# Reading a minibinder interface against bacterial calpastatin

The starting design is a helical minibinder of 68 residues, modelled against a bacterial protein annotated as calpastatin.

Target: MSTPDEFAHFISAQNPIYGRVLEELRQGDKRSHWMWFIFPQLKGLGRSETARRYALDSLEQAERYLQHPELGPRLRECTETVMQAPEHKSAEQIFGDPDYLKFRSSMTLFDQCEPNGTFRQALDRFYDSQPDLRTLELIGRV

Starting design: SPMTPEDQARYDRIEELYAEIKRRREAGASVAEVQPLLAEADRLFDALPPEHDELVDDMWMRIQHVLQ

This is the structural model for those sequences.
């Protein structure tokens, strides 16, 4: 069902903790558990029930996520906020192992939806412009 | 919550498999050459209960990364 309700569980998960997420990103120091629903990934990258709950099914669903009037702006804000973290911090220093790999996967997916924007800038800053090849493979781009 | 001893043993074995897969991949082994190790890890992941999902996903992500 391609309705606004398809993302209701993202809104429910994010609303109670969104301010905390921004503070942790601004400081460049993730301290709590929110990767799966703040930086969504394509299905097939995680294997747990939680990973599947917040996985996006396709590139087309990721495009709808970006068009969502609340979730799209939040994803852009979170991405821009982490890029304002202290310049010397790497993604691994900010997110920890292995969450820094989850961030690359999310940025790779959304760069395919909206190329050459903020998601590409995050890949450039944090991953030497190297995308997550598994994400590209799953959507048929490699 | 803490793992049972049996689940801890399964997770410990997955960590060993990860280290070996990583070592072989860094030495140039193909994905096909590490497939038996991946198959054992798959069986161990499937045996872990859902309360350990975060640990499972973290280790799965690490393994997928070294297969790239």
């Amino acid at each position: 069902m391609s309705t606004p309700d398809e993302f209701a569980h993202f809104i429910s998960a994010q609303n109670p903790i969104y301010g905390r997420v921004l503070e942790e990103l601004r400081q460049g120091d993730k301290r709590s558990h929110w990767m799966w629903f703040i930086f969504p990934q394509l299905k097939g990258l995680g294997r747990s029930e939680t990973a599947r709950r917040y996985a996006l099914d396709s590139l087309e669903q990721a495009e709808r996520y970006l068009q969502h009037p609340e979730l799209g702006p939040r994803l852009r804000e979170c991405t821009e906020t982490v890029m304002q973290a202290p310049e010397h911090k790497s993604a691994e220093q900010i997110f920890g192992d292995p969450d820094y790999l989850k961030f690359r996967s999310s940025m790779t997916l959304f760069d395919q939806c909206e190329p050459n924007g903020t998601f590409r800038q995050a890949l450039d800053r944090f991953y030497d412009s190297q995308p997550d090849l598994r994400t590209l493979e799953l959507i048929g781009r490699v | 919550s803490p793992m049972t001893p049996e689940d801890q043993a399964r997770y410990d074995r997955i960590e060993e498999l990860y280290a070996e897969i990583k070592r072989r991949r860094e030495a140039g082994a193909s994905v096909a050459e590490v497939q038996p190790l991946l198959a054992e890890a798959d069986r161990l992941f499937d045996a872990l209960p859902p309360e350990h999902d975060e640990l499972v996903d973290d280790m799965w992500m690490r393994i997928q990364h070294v297969l790239q």

The binder's third helix lies along target loops, running from Arg47 and Ser48 past Pro98 toward Asp132. Its second helix adds salt bridges from Asp42 and Asp46 to the target's Arg47.

All structures here are computed, and each effect on binding comes from a calculated interface score rather than an experiment. Every step is compared with the reference, the best design so far.

## Step 1: D58S

D58S is inferior by the score. The binder's Asp58, on helix 3, rests against target Pro98 and forms a salt bridge with Lys102, despite the nearby negative Asp99. Serine is shorter and uncharged, so it cannot supply that bridge, and the complex is no longer modelled with confidence.

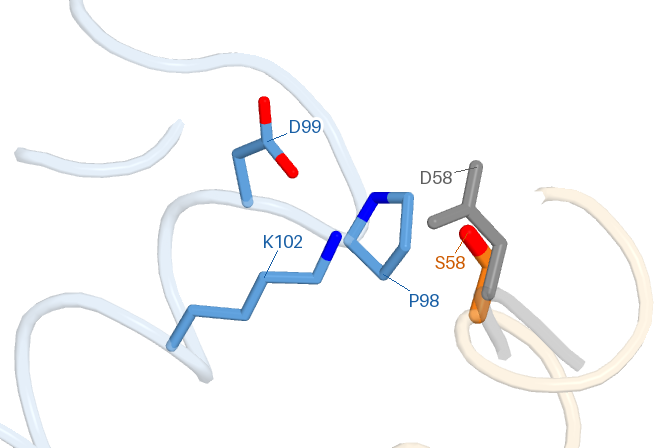
D58S beside target Pro98, Asp99 and Lys102, with the old side chain gray, the new one orange and target residues blue. Dashes in these pictures mark polar contacts in a single prediction; a bond that most other predictions lack is treated as absent in the text.

## Step 2: E54D and H65N

Together, E54D and H65N leave the score about level. Shortening the binder's Glu54 trades a hydrogen bond and packing with target His33 for a glancing touch. Further along helix 3, Asn65 keeps histidine's contact with target Leu101 but loses its hydrogen bond to Arg104. The reference stays.

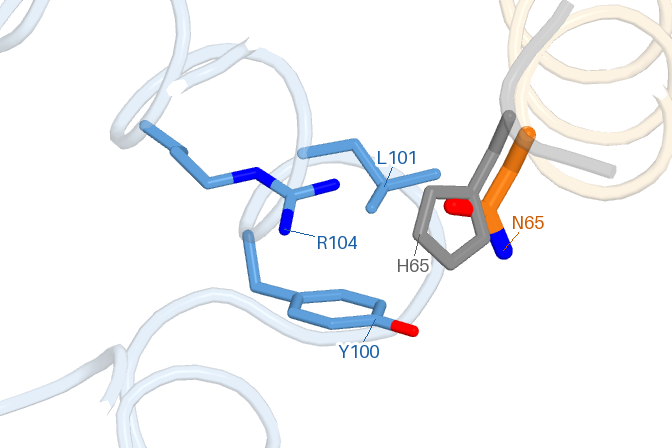
H65N with target Tyr100, Leu101 and Arg104.

## Step 3: A19E and H65N

Pairing A19E with H65N also makes little difference. Binder position 19, on helix 1, has no lasting target contact as either residue. This time Asn65 keeps both the Leu101 packing and the Arg104 hydrogen bond, suggesting that an amide can stand in for histidine. Neither substitution is kept.

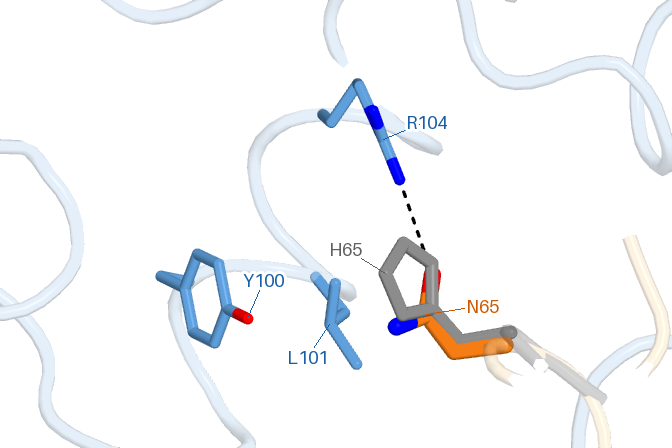
H65N near target Tyr100, Leu101 and Arg104.

## Step 4: D53T and W60Y

D53T with W60Y roughly ties the reference, which stands. Thr53 still lies against target Ser48 but gives up aspartate's hydrogen bond to the Glu49 backbone. Tyr60 packs against target Leu45 and Arg47, losing tryptophan's bond to the Leu45 backbone, and binder Val56 leaves Arg47. These lost contacts appear dispensable, or else offset.

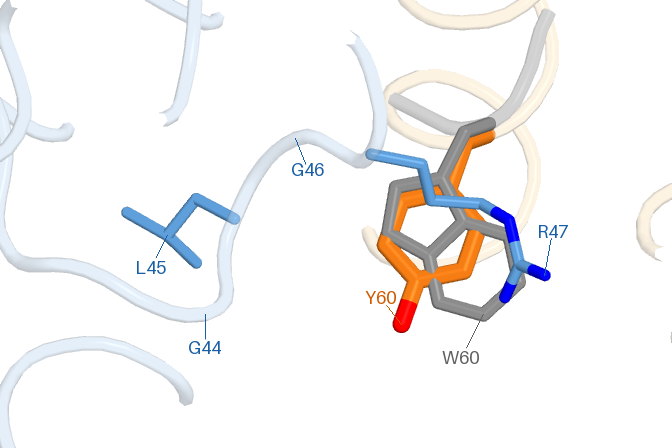
W60Y beside target Gly44, Leu45, Gly46 and Arg47.

## Step 5: D58E

By the score, D58E is inferior. Glutamate keeps the negative charge, yet no reliable binding arrangement emerges. Charge alone is evidently insufficient: aspartate's shorter reach may be what fits against target Pro98 while meeting Lys102.

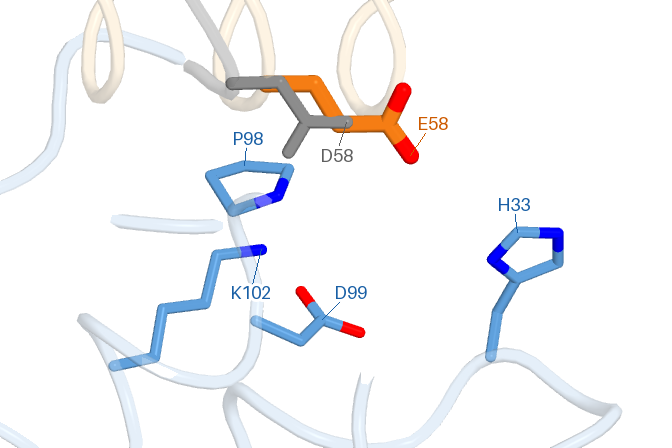
D58E among target His33, Pro98, Asp99 and Lys102.

## Step 6: D46L and D53Q

D46L and D53Q yield an inferior design. Leucine cannot reproduce the salt bridge from binder Asp46 to target Arg47, and glutamine replaces the aspartate beside target Ser48 and Glu49. The binder's placement becomes uncertain. Removing two acids near an arginine is a plausible cause, though their shares cannot be separated.

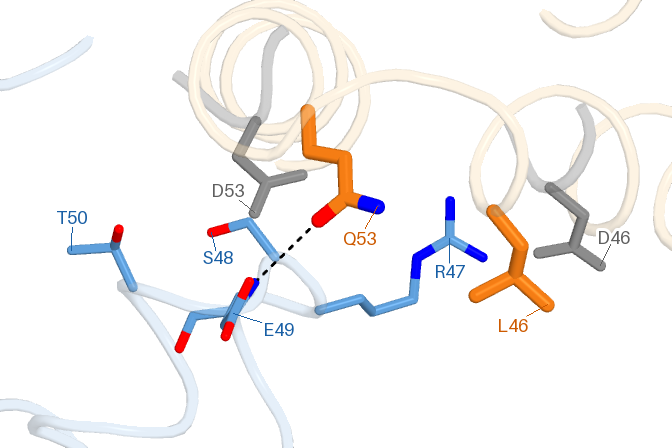
D53Q and D46L with target Arg47, Ser48, Glu49 and Thr50.

## Step 7: W60D

W60D is far superior by the score and becomes the reference. The binder's Trp60 had covered target Gly46 and Arg47 and bonded to the Leu45 backbone, whereas Asp60 makes no steady contact in this model.

The change shows up around target Arg47. It leaves binder Asp42, Asp46 and the Phe45 side chain, and instead hydrogen-bonds to the backbone of binder Phe45 and Leu48 while packing against Asp53. Removing the bulky ring may let the arginine settle into a better position. A residue with many contacts can still be worth replacing.

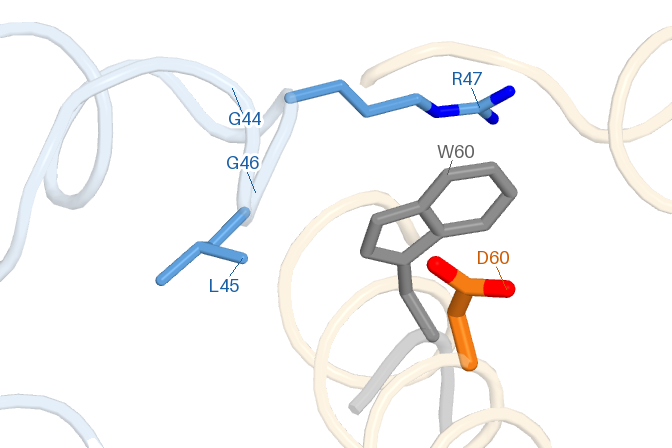
W60D next to target Gly44, Leu45, Gly46 and Arg47.

## Step 8: A41L and H65N

A41L combined with H65N proves superior, and both carry forward. Binder position 41, on helix 2, makes no steady target contact before or after, and Asn65 repeats histidine's interactions with target Leu101 and Arg104. These contacts do not explain the gain, and neither substitution can be credited alone.

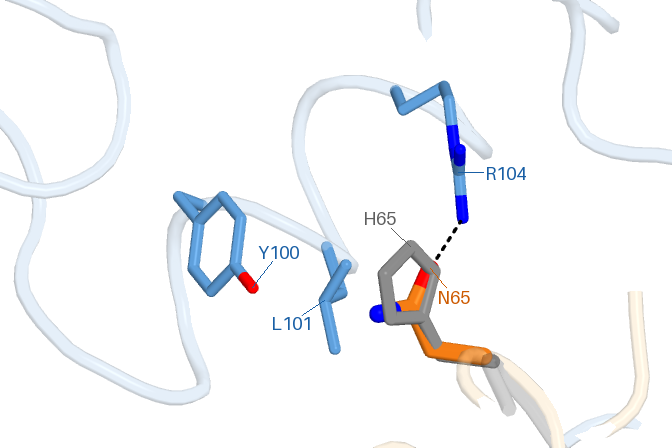
H65N facing target Tyr100, Leu101 and Arg104.

## Step 9: D58G and N65E

The score rates D58G with N65E far inferior. Glycine removes the side chain that meets target Pro98 and Lys102, and it also tends to destabilize helices. Glutamate puts a charge where Asn65 met target Leu101 and Arg104. The model cannot place this binder confidently. Earlier results make position 58 a suspect, but position 65 may contribute.

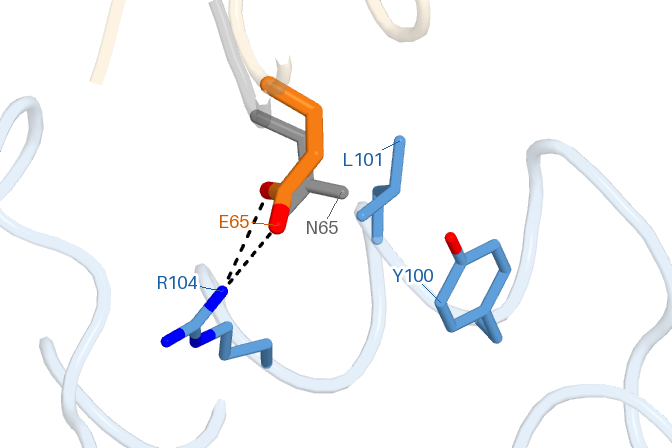
N65E with target Tyr100, Leu101 and Arg104.

## Step 10: A19E

A19E alone is essentially neutral and is not kept. Binder position 19 again stays clear of the target. Binder Asp58 now sits near the like-charged target Asp99, without evident cost.

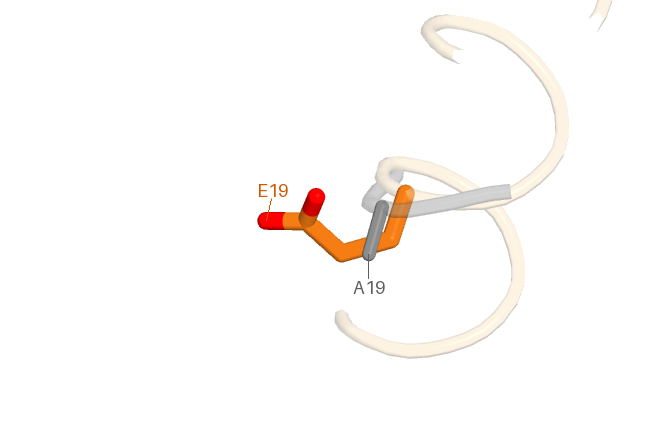
A19E, with no target residue close enough to be drawn.

## Step 11: D53E and Q64L

With D53E and Q64L, the design is far inferior. In the reference, binder Asp53 forms a salt bridge with target Arg47, while Gln64 and Asp60 meet target Arg134 through packing and a salt bridge, respectively.

The longer Glu53 keeps Ser48 and bonds to the target's Glu49 backbone, but abandons Arg47, which also loses its bonds to the binder backbone. Leu64 only grazes target Leu45, and the Asp60 bridge disappears. Both arginine sites are disrupted, so either substitution could account for the drop.

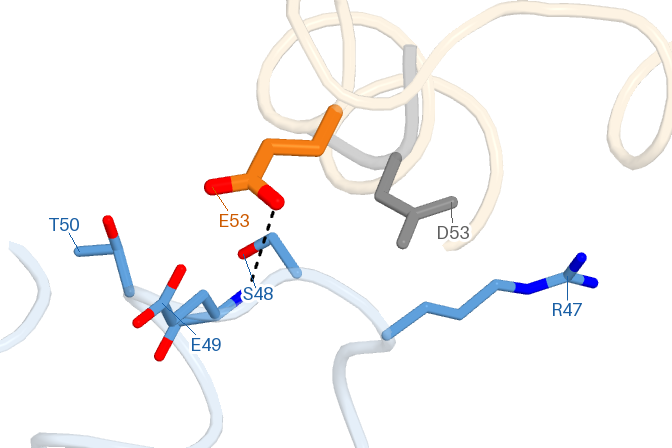
D53E beside target Arg47, Ser48, Glu49 and Thr50.

## Step 12: N65Y

N65Y comes out inferior by the score. The tyrosine ring lies against target Leu101 and Arg104, but asparagine's hydrogen bond to Arg104 is gone. Binder Gln68 picks up a bond to that arginine without rescuing the result. Since losing the bond was tolerated in step 2, the ring's bulk may be the larger problem.

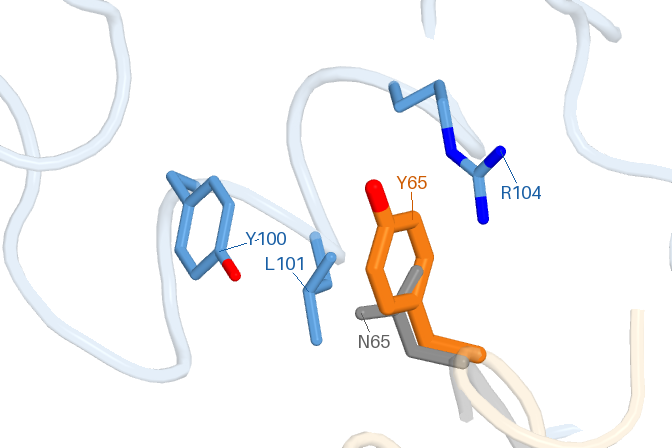
N65Y against target Tyr100, Leu101 and Arg104.

## Step 13: D57L

D57L is far inferior to the reference. Binder Asp57 nestles against target Gly46, Arg47 and Ser48, hydrogen-bonding to the backbone of the latter two and to the serine side chain. Leucine is similar in size but its side chain accepts no hydrogen bonds. No dependable complex is predicted, which suggests that this polar network anchors the binder.

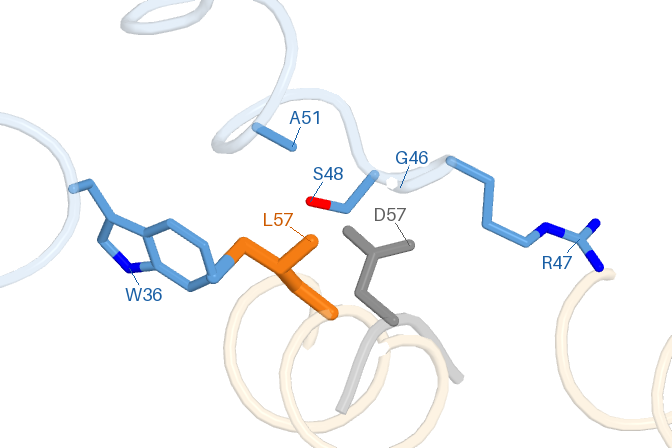
D57L among target Trp36, Gly46, Arg47, Ser48 and Ala51.

## Step 14: D58M

D58M produces a large drop, leaving the design far inferior. Methionine still packs against target Pro98 but cannot form the Lys102 salt bridge, and binder Arg62 loses its own contact with Pro98. Hydrophobic contact apparently cannot replace a short, well-placed acid.

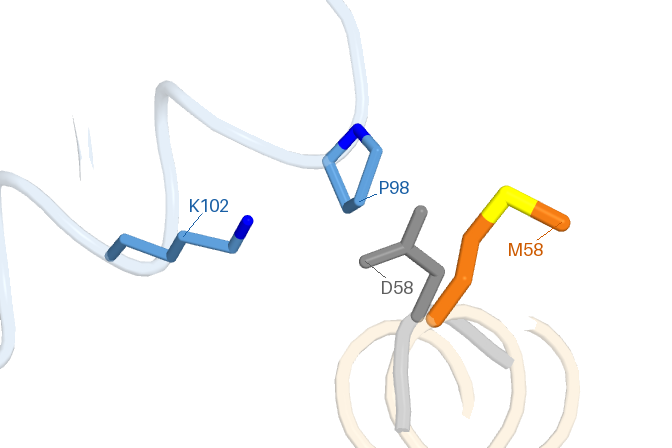
D58M with target Pro98 and Lys102.

## Step 15: E15K

The score hardly moves with E15K, and the reference is retained. Neither residue at this helix 1 position holds a target contact, which probably explains why even a charge reversal is tolerated.

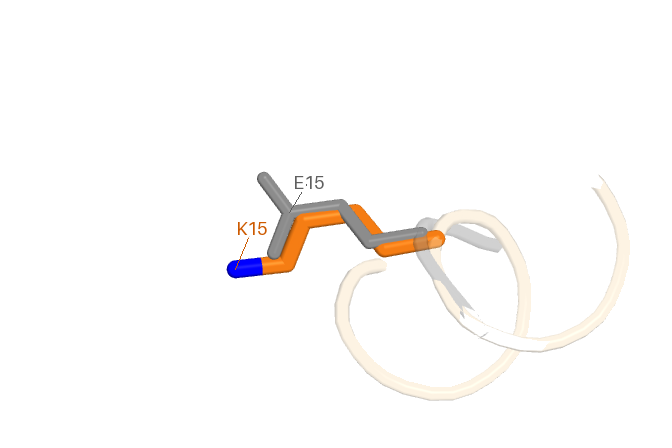
E15K, with no target residue near enough to show.

## Step 16: Q68H

Q68H is inferior by the score. The binder's terminal Gln68 hydrogen-bonds to target Asp132 and the Leu133 backbone, and packs against Leu133. Histidine keeps only the packing. Its rigid ring may be unable to reach both partners as the flexible amide does.

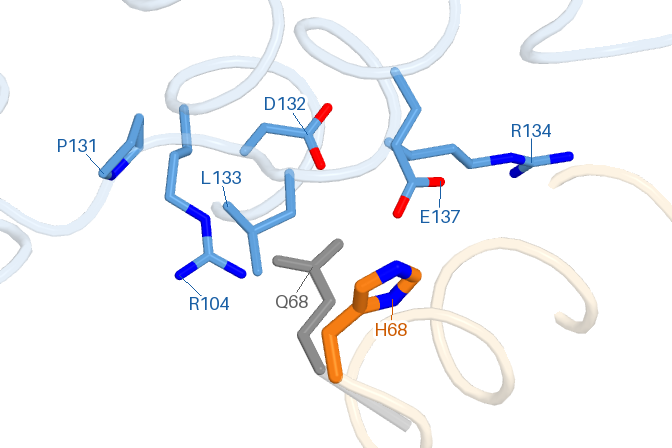
Q68H near target Arg104, Pro131, Asp132, Leu133, Arg134 and Glu137.

## The resulting design

The best design is the reference from step 8, carrying A41L, W60D and H65N. It is far superior to the start by the score, and its interface is predicted with confidence.

Final design: SPMTPEDQARYDRIEELYAEIKRRREAGASVAEVQPLLAELDRLFDALPPEHDELVDDMDMRIQNVLQ

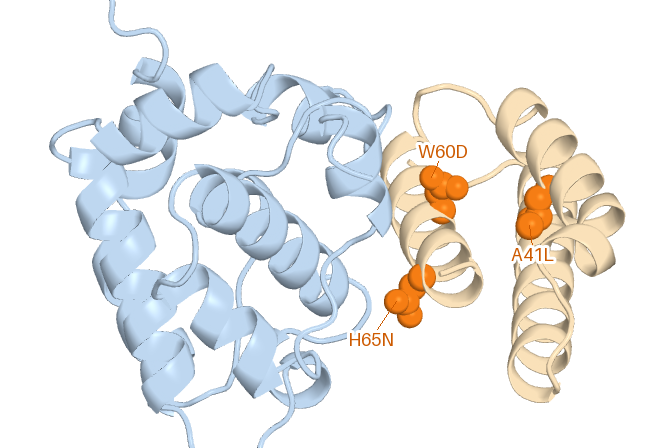
The whole final complex, with the target pale blue, the binder pale orange and side chains that differ from the start as orange spheres.

## What this target wants

The predictions favor short acids along binder helix 3. Asp57 hydrogen-bonds to the target's Arg47–Ser48 loop, and Asp58 pairs with target Lys102, outperforming every replacement tried. Asp53 meets target Arg47, though it was only changed alongside other residues. At position 60, aspartate is preferred to tryptophan: it seems to leave Arg47 room to reach the binder backbone, and in the final model it bridges to target Arg134.

Toward the binder's end, the models favor polar amides, with Asn65 at target Leu101 and Arg104, Gln68 at Asp132 and Leu133, and, less certainly, Gln64 at Arg134. Binder Met61 packs on target Leu101 and Arg62 pairs with Asp97, but neither was varied. Binder positions 15 and 19 tolerate the changes tried.

The predictions argue against hydrophobic replacements at 57 and 58, a longer acid at 58, bulky aromatics at 60 and 65, and histidine at 68.